The target is an MBL fold metallo-hydrolase from Aerococcus.

Target sequence: MLKVSRVVTEVLEANTYLVYNEQNKEALIIDPGSSAGRIRSEIQKLQLKPLAVLITHGHCDHIGALDDIRQYYQIPGYINQAEAPWLSDPMYNMSPFIGLGHLTFQAADSYYQDDQEQSIGSIGFIPIHTPGHTQGSTCLFFNNSDQPFMMTGDTLFKGTIGRTDFPGGDTQAIMQSIPRKMFTLPDQTLVYPGHYGSSTIAEEKLTNPFFN

Starting binder sequence: MRKEERERLLEERYRLAKKYGEDPRIRKALAEAMLAPVYSDEEYRRLVRHLERVVREYERERR

Predicted structure:
Amino acid sequence: MLKVSRVVTEVLEANTYLVYNEQNKEALIIDPGSSAGRIRSEIQKLQLKPLAVLITHGHCDHIGALDDIRQYYQIPGYINQAEAPWLSDPMYNMSPFIGLGHLTFQAADSYYQDDQEQSIGSIGFIPIHTPGHTQGSTCLFFNNSDQPFMMTGDTLFKGTIGRTDFPGGDTQAIMQSIPRKMFTLPDQTLVYPGHYGSSTIAEEKLTNPFFN
Amino acid sequence: MRKEERERLLEERYRLAKKYGEDPRIRKALAEAMLAPVYSDEEYRRLVRHLERVVREYERERR
Repeated sequence: MLKVSRVVTEVLEANTYLVYNEQNKEALIIDPGSSAGRIRSEIQKLQLKPLAVLITHGHCDHIGALDDIRQYYQIPGYINQAEAPWLSDPMYNMSPFIGLGHLTFQAADSYYQDDQEQSIGSIGFIPIHTPGHTQGSTCLFFNNSDQPFMMTGDTLFKGTIGRTDFPGGDTQAIMQSIPRKMFTLPDQTLVYPGHYGSSTIAEEKLTNPFFN
Repeated sequence: MRKEERERLLEERYRLAKKYGEDPRIRKALAEAMLAPVYSDEEYRRLVRHLERVVREYERERR
């Protein structure tokens, strides 16, 4: 049974998620945005065994601790191939625009296979390419038998959607991605966004102002 | 919005972040601007004008 722990990080209060198998403690780290020490402390508290980092998109508040975390645990990082160049390009990862300087990050170790179930250790997920906030934005769907959940990055939030005015943004794309690829998931699917609190696909379908 | 205008507004945001980004008050405004709900060209122009106003008020208070 998969469990989720949320770590709110310093840079823009971005959410880092730890997805783990309760039985064997194998874990995936989603969007290590900053606060590497806080992320490591939560992993230690839960006695987790990190296996990989999965990235929803390449903005600096979601990748800021990427190199620290990968090096500390000696684990690979995954990203959508369409997003891969953004790690090394400060104008696309947006680090200079919030006063962080020109930050670059090492290339990802692997790319997602969109719409195909992948497994890392005992943890299975489906990467779903949802362009709009960025060209390579990707949601990560975990079909947990009791309660499916999805890491939505900055594509879908509780009560709102991702901005499309940054480089690589596309309003038409996000307005297609969400109903075609996310609202077709089971209604009870938990939404774990890159910022703010959680919701469900049912709640967003019924109440999100951008679709009602 | 034309591509040229969007590029100019992005450069202005970069310039403000580079010059003032270490000041806690300005850094907070930059962070709020990154999370602001911006879905139209006019909202984007308003965001940039707001950042410029915050910087001008900061400079006036320091004098």

All structures and binding outcomes here are computed predictions, not assay measurements.

## Design 1

Under three binder swaps, Y to I at position 14, R to W at position 27 and Y to Q at position 39, predicted affinity moves downward. Neither this design nor the starting binder docks reliably, so contacts cannot explain the drop. The starting binder remains the baseline.

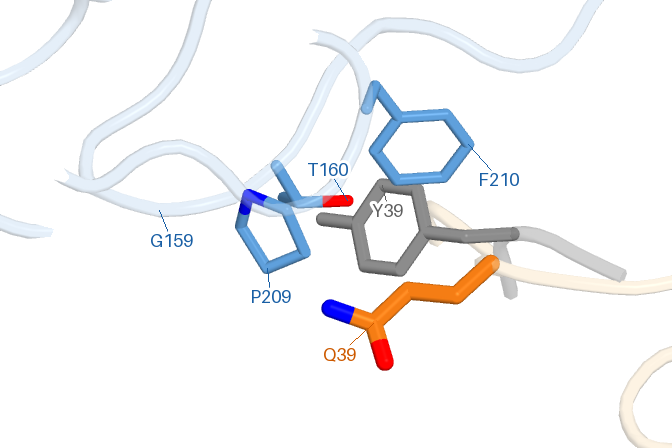
Y to Q at position 39 near target T160 and F210, with the old binder overlaid on the new pose (old side chain gray, new orange, target residues blue). Throughout, dashed lines are the polar contacts of just the one model drawn; some don't hold up in repeat predictions, and the text doesn't count them.

## Design 2

The mutant carries R to M at position 13, M to V at position 34 and V to A at position 38; predicted binding is enhanced. A well-defined pose appears, and this design becomes the baseline.

V34, in the binder's second helix, settles against the hydrophobic target residues F97, I98 and F166, while its backbone hydrogen-bonds to target R163. In the first helix M13 grazes target F97, and loop residue A38 grazes R163. Valine plausibly suits this nonpolar patch, but the three contributions are not separated here.

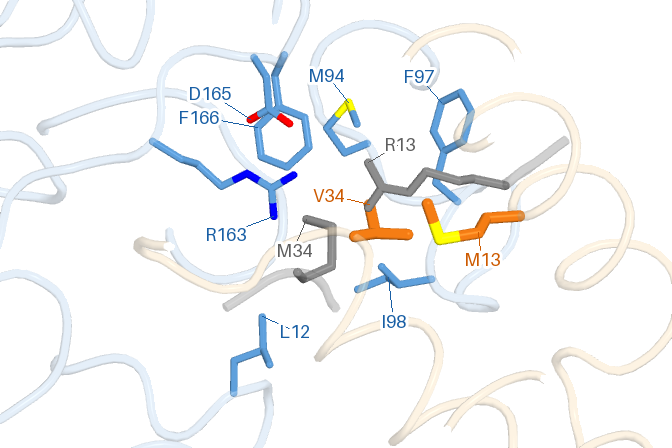
M to V at position 34 and R to M at position 13, with target F97, I98, R163 and F166.

## Design 3

R to H at position 27 merits a look because it greatly impairs predicted binding. The second-helix arginine only brushes target I98, G99 and L100, yet with histidine the pose becomes uncertain. Such light contacts do not explain so large a loss. The baseline stays.

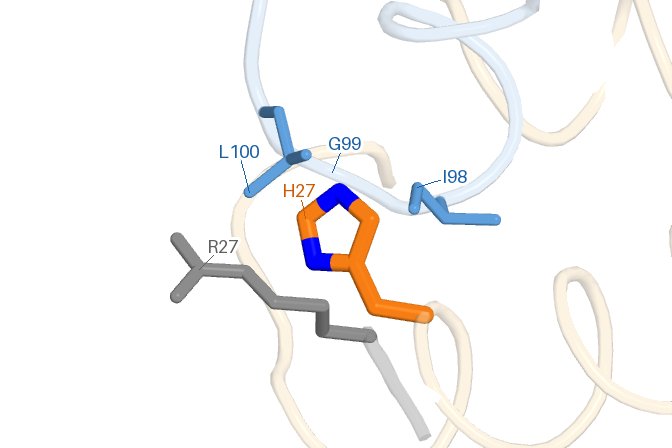
R to H at position 27, with target I98, G99 and L100.

## Design 4

The effect of L to M at position 30 is to lower predicted affinity. The second-helix leucine rests against target I98, whereas the methionine variant has no reliable placement from which to read a cause. The baseline is unchanged.

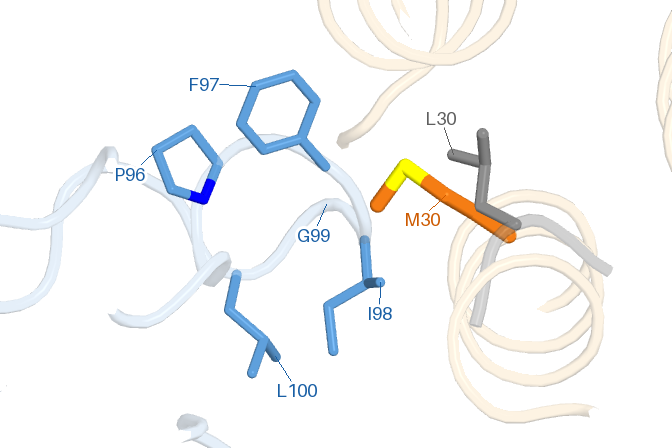
L to M at position 30, overlaid on the earlier pose, with target F97, I98 and G99.

## Design 5

Once R to G at position 6 and A to G at position 17 are made, the binder is predicted to bind much more tightly. Both first-helix swaps enter the baseline.

Binder R6 forms a salt bridge with target D165 but lies near the like-charged target R163; glycine removes both interactions. Binder A17 presses on target F97, while G17 only skims P96 and G99. The pose shifts: binder M13 gains packing on F97, binder L35 moves from target I98 to H195, and binder A31 and P37 lose packing on target L12 and F157, respectively. Reduced repulsion or extra room near F97 may help, but neither swap is tested alone.

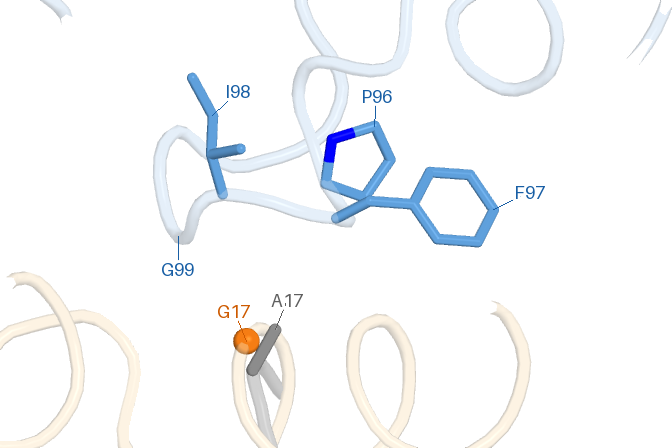
A to G at position 17, with target P96, F97 and G99.

## Design 6

If L to F at position 30 goes ahead, the baseline is predicted to remain by far the better binder. Both side chains lie against target I98, but binder Y14 loses its packing on target M91 and its hydrogen bond to H102. Binder R27 also loses its hydrogen bond to the target G99 backbone. The rigid ring may be too bulky here.

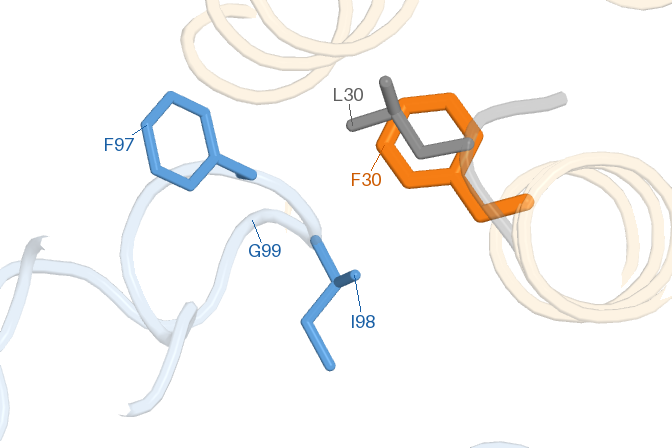
L to F at position 30, with target F97, I98 and G99.

## Design 7

Under M to I at position 13, predicted affinity falls sharply, so the baseline holds. Isoleucine still meets target F97, but the pose shifts and binder Y14 loses its hold on target M91 and H102. A side chain branched near the backbone may fit the ring less readily than flexible methionine.

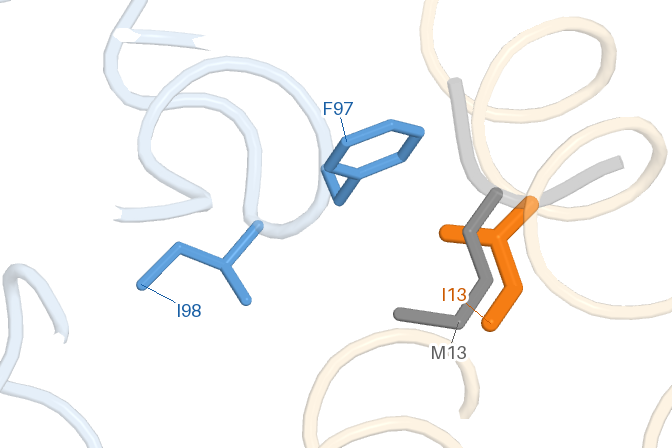
M to I at position 13, with target F97 and I98.

## Design 8

This mutant combines A to I at position 36, Y to R at position 39 and Y to N at position 44; predicted binding is diminished, and none is kept.

In the binder loop, position 36 loses its backbone hydrogen bond to target R163. Position 39 gives up packing on target F210 and a hydrogen bond to the I161 backbone, and brings a positive charge near R163. In the third helix, N44 trades packing on target D165 for hydrogen bonds to R163 and D165. Charge repulsion is one possible, unisolated cause.

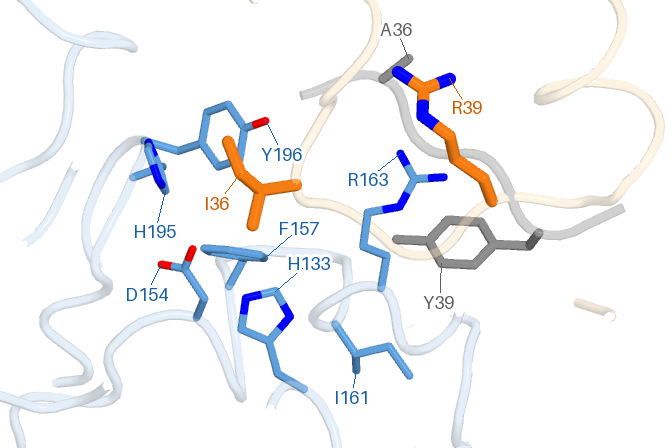
Y to R at position 39 and A to I at position 36, with target I161, R163 and Y196.

## Design 9

Y to E at position 14 with Y to G at position 39 is of interest because it leaves predicted binding about the same. The baseline stays.

Binder E14 keeps the tyrosine's packing on target P96 and F97 but loses M91 and H102. Binder G39 loses the bond to target I161 and only brushes T160 and F210. New packing, including binder A31 on target L12 and I98, may compensate.

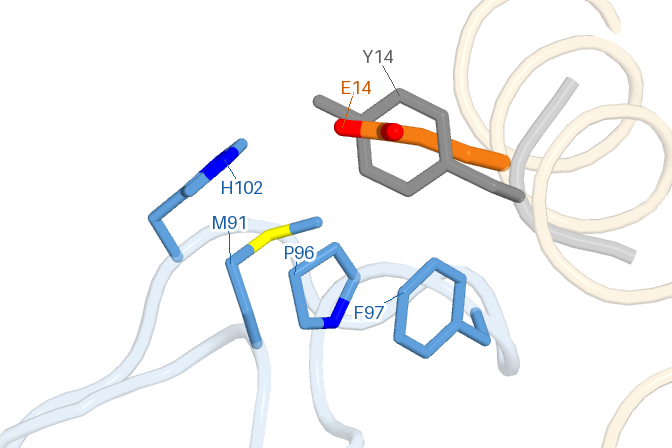
Y to E at position 14, with target M91, P96, F97 and H102.

## Design 10

The effect of A to G at position 36 is to raise predicted affinity, setting a new baseline. Glycine sits lightly against target L12, R163 and Y196, and binder positions 34 and 36 both lose backbone hydrogen bonds to R163. In exchange, binder A31, V34 and L35 gain packing on target I98, F97 and D61, respectively. A more flexible loop may let the second helix seat better.

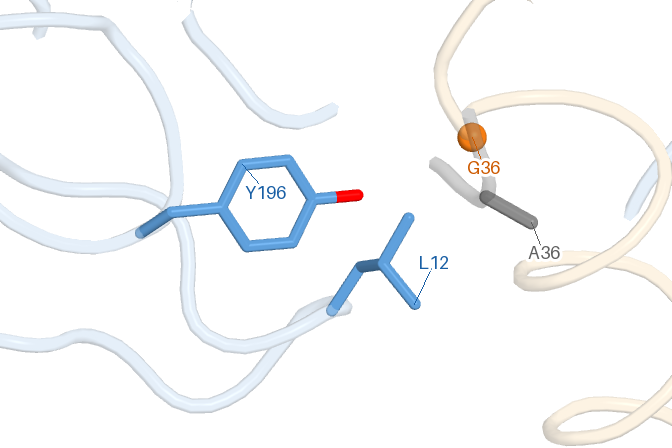
A to G at position 36 near target L12 and Y196, with the old binder overlaid on the new pose.

## Design 11

Once L to M at position 30 and A to I at position 33 are made, the binder is expected to bind more tightly. Both swaps join the baseline.

Position 30 still lies against target I98, position 33 keeps its backbone hydrogen bond to target R163, and binder A38 loses packing on target I161, so the contacts do not explain the gain. The contrast with design 4 suggests that methionine's effect depends on its surroundings, or that I33 offsets it.

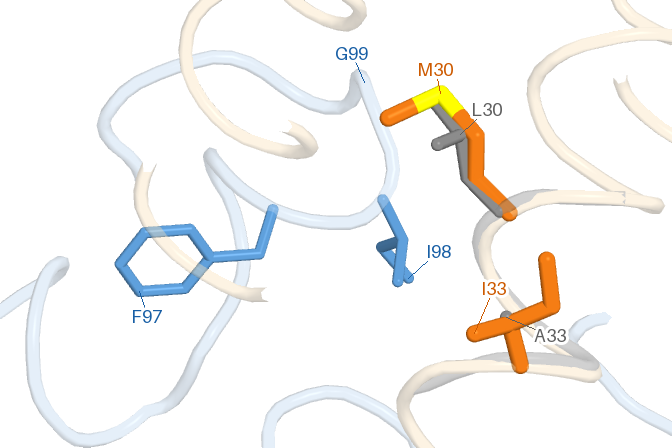
L to M at position 30 and A to I at position 33, with target F97, I98 and G99.

## Design 12

If M to R at position 13 goes ahead, the baseline remains much the stronger predicted binder. Arginine still reaches target F97, while binder Y14 loses its hydrogen bond to target H102. A charged group probably suits this nonpolar patch less well than methionine does.

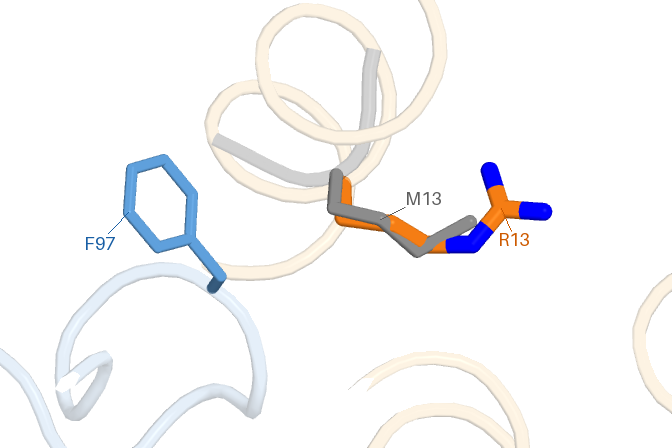
M to R at position 13, with target F97.

## Design 13

Under M to L at position 30 and V to M at position 34, predicted affinity drops steeply, and neither swap is kept. Position 30 still contacts target I98, and position 34 still contacts F97, I98 and F166, leaving the loss unexplained.

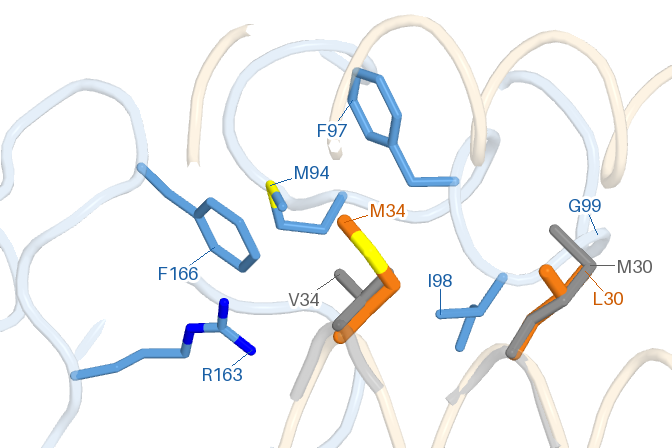
V to M at position 34 and M to L at position 30, with target F97, I98 and F166.

## Design 14

The mutant carries V to M at position 34 alone; predicted binding is diminished, and the baseline stands. Methionine meets the same target residues, F97, I98 and F166, so compact valine probably wins on shape. The milder loss than in design 13 suggests that M30 is preferable to leucine in this background.

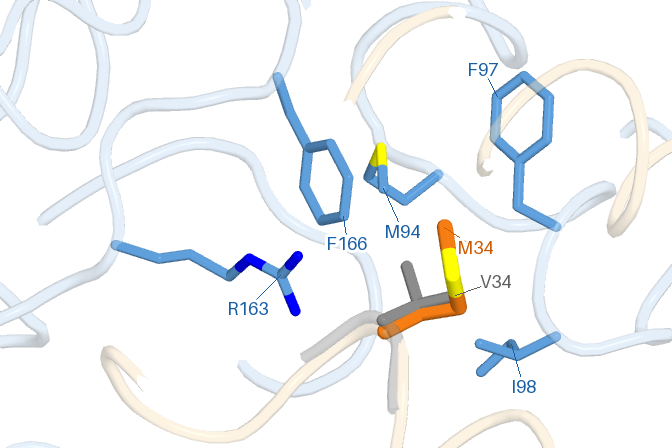
V to M at position 34, with target M94, F97, I98 and F166.

## Design 15

Combining K to N at position 3, Y to F at position 14 and A to L at position 31 merits a look because it severely impairs predicted binding. The baseline is retained.

In the first helix, N3 loses lysine's hydrogen bond to the target G169 backbone, and F14, lacking a hydroxyl, loses target H102 and M91. Binder L31 adds target L12 to its I98 contact, but binder M13 and V34 lose packing on F97, as does M30 on I98. The larger leucine may wedge the helices off this patch, though no swap is isolated.

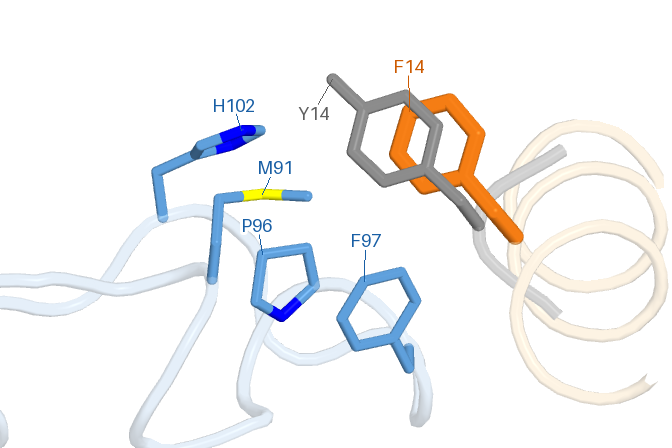
Y to F at position 14, with target M91, P96, F97 and H102.

## Final design and target preferences

Design 11 is the best overall, with a confidently modelled interface and far better predicted binding than the start. It carries forward G6, M13, G17, M30, I33, V34, G36 and A38.

Final binder sequence: MRKEEGERLLEEMYRLGKKYGEDPRIRKAMAEIVLGPAYSDEEYRRLVRHLERVVREYERERR

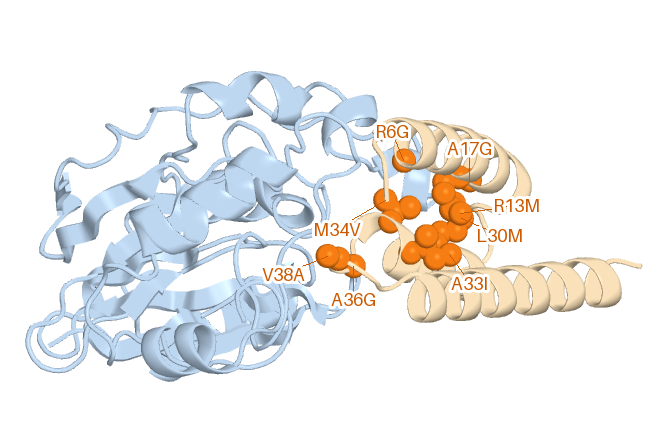
The final complex, with the target pale blue, the binder pale orange and side chains that differ from the start as orange spheres.

The predictions favor well-fitted nonpolar side chains over target F97, I98 and F166: flexible methionine at binder position 13, compact valine at 34, leucines at 9 and 10 and, in the final background, methionine at 30 beside alanine at 31. They also favor glycine at 36, and at 6 and 17 as a pair, possibly because it helps this surface seat.

Around that core, binder L35 rests on target H59, D61, M94 and I98, and binder P37 on F157, T160 and Y196. Hydrogen bonds link binder K3 to target G169, and the I33 and A38 backbones to target R163 and I161, respectively. Binder Y14 bonds to target H102, a contact lost in several poor designs, though design 9 suggests it is dispensable.

The predictions disfavor isoleucine or arginine at binder position 13, histidine at 27, phenylalanine at 30 and methionine at 34. More tentatively, since the evidence comes from combined swaps, they disfavor added bulk at 31 and positive charge near target R163.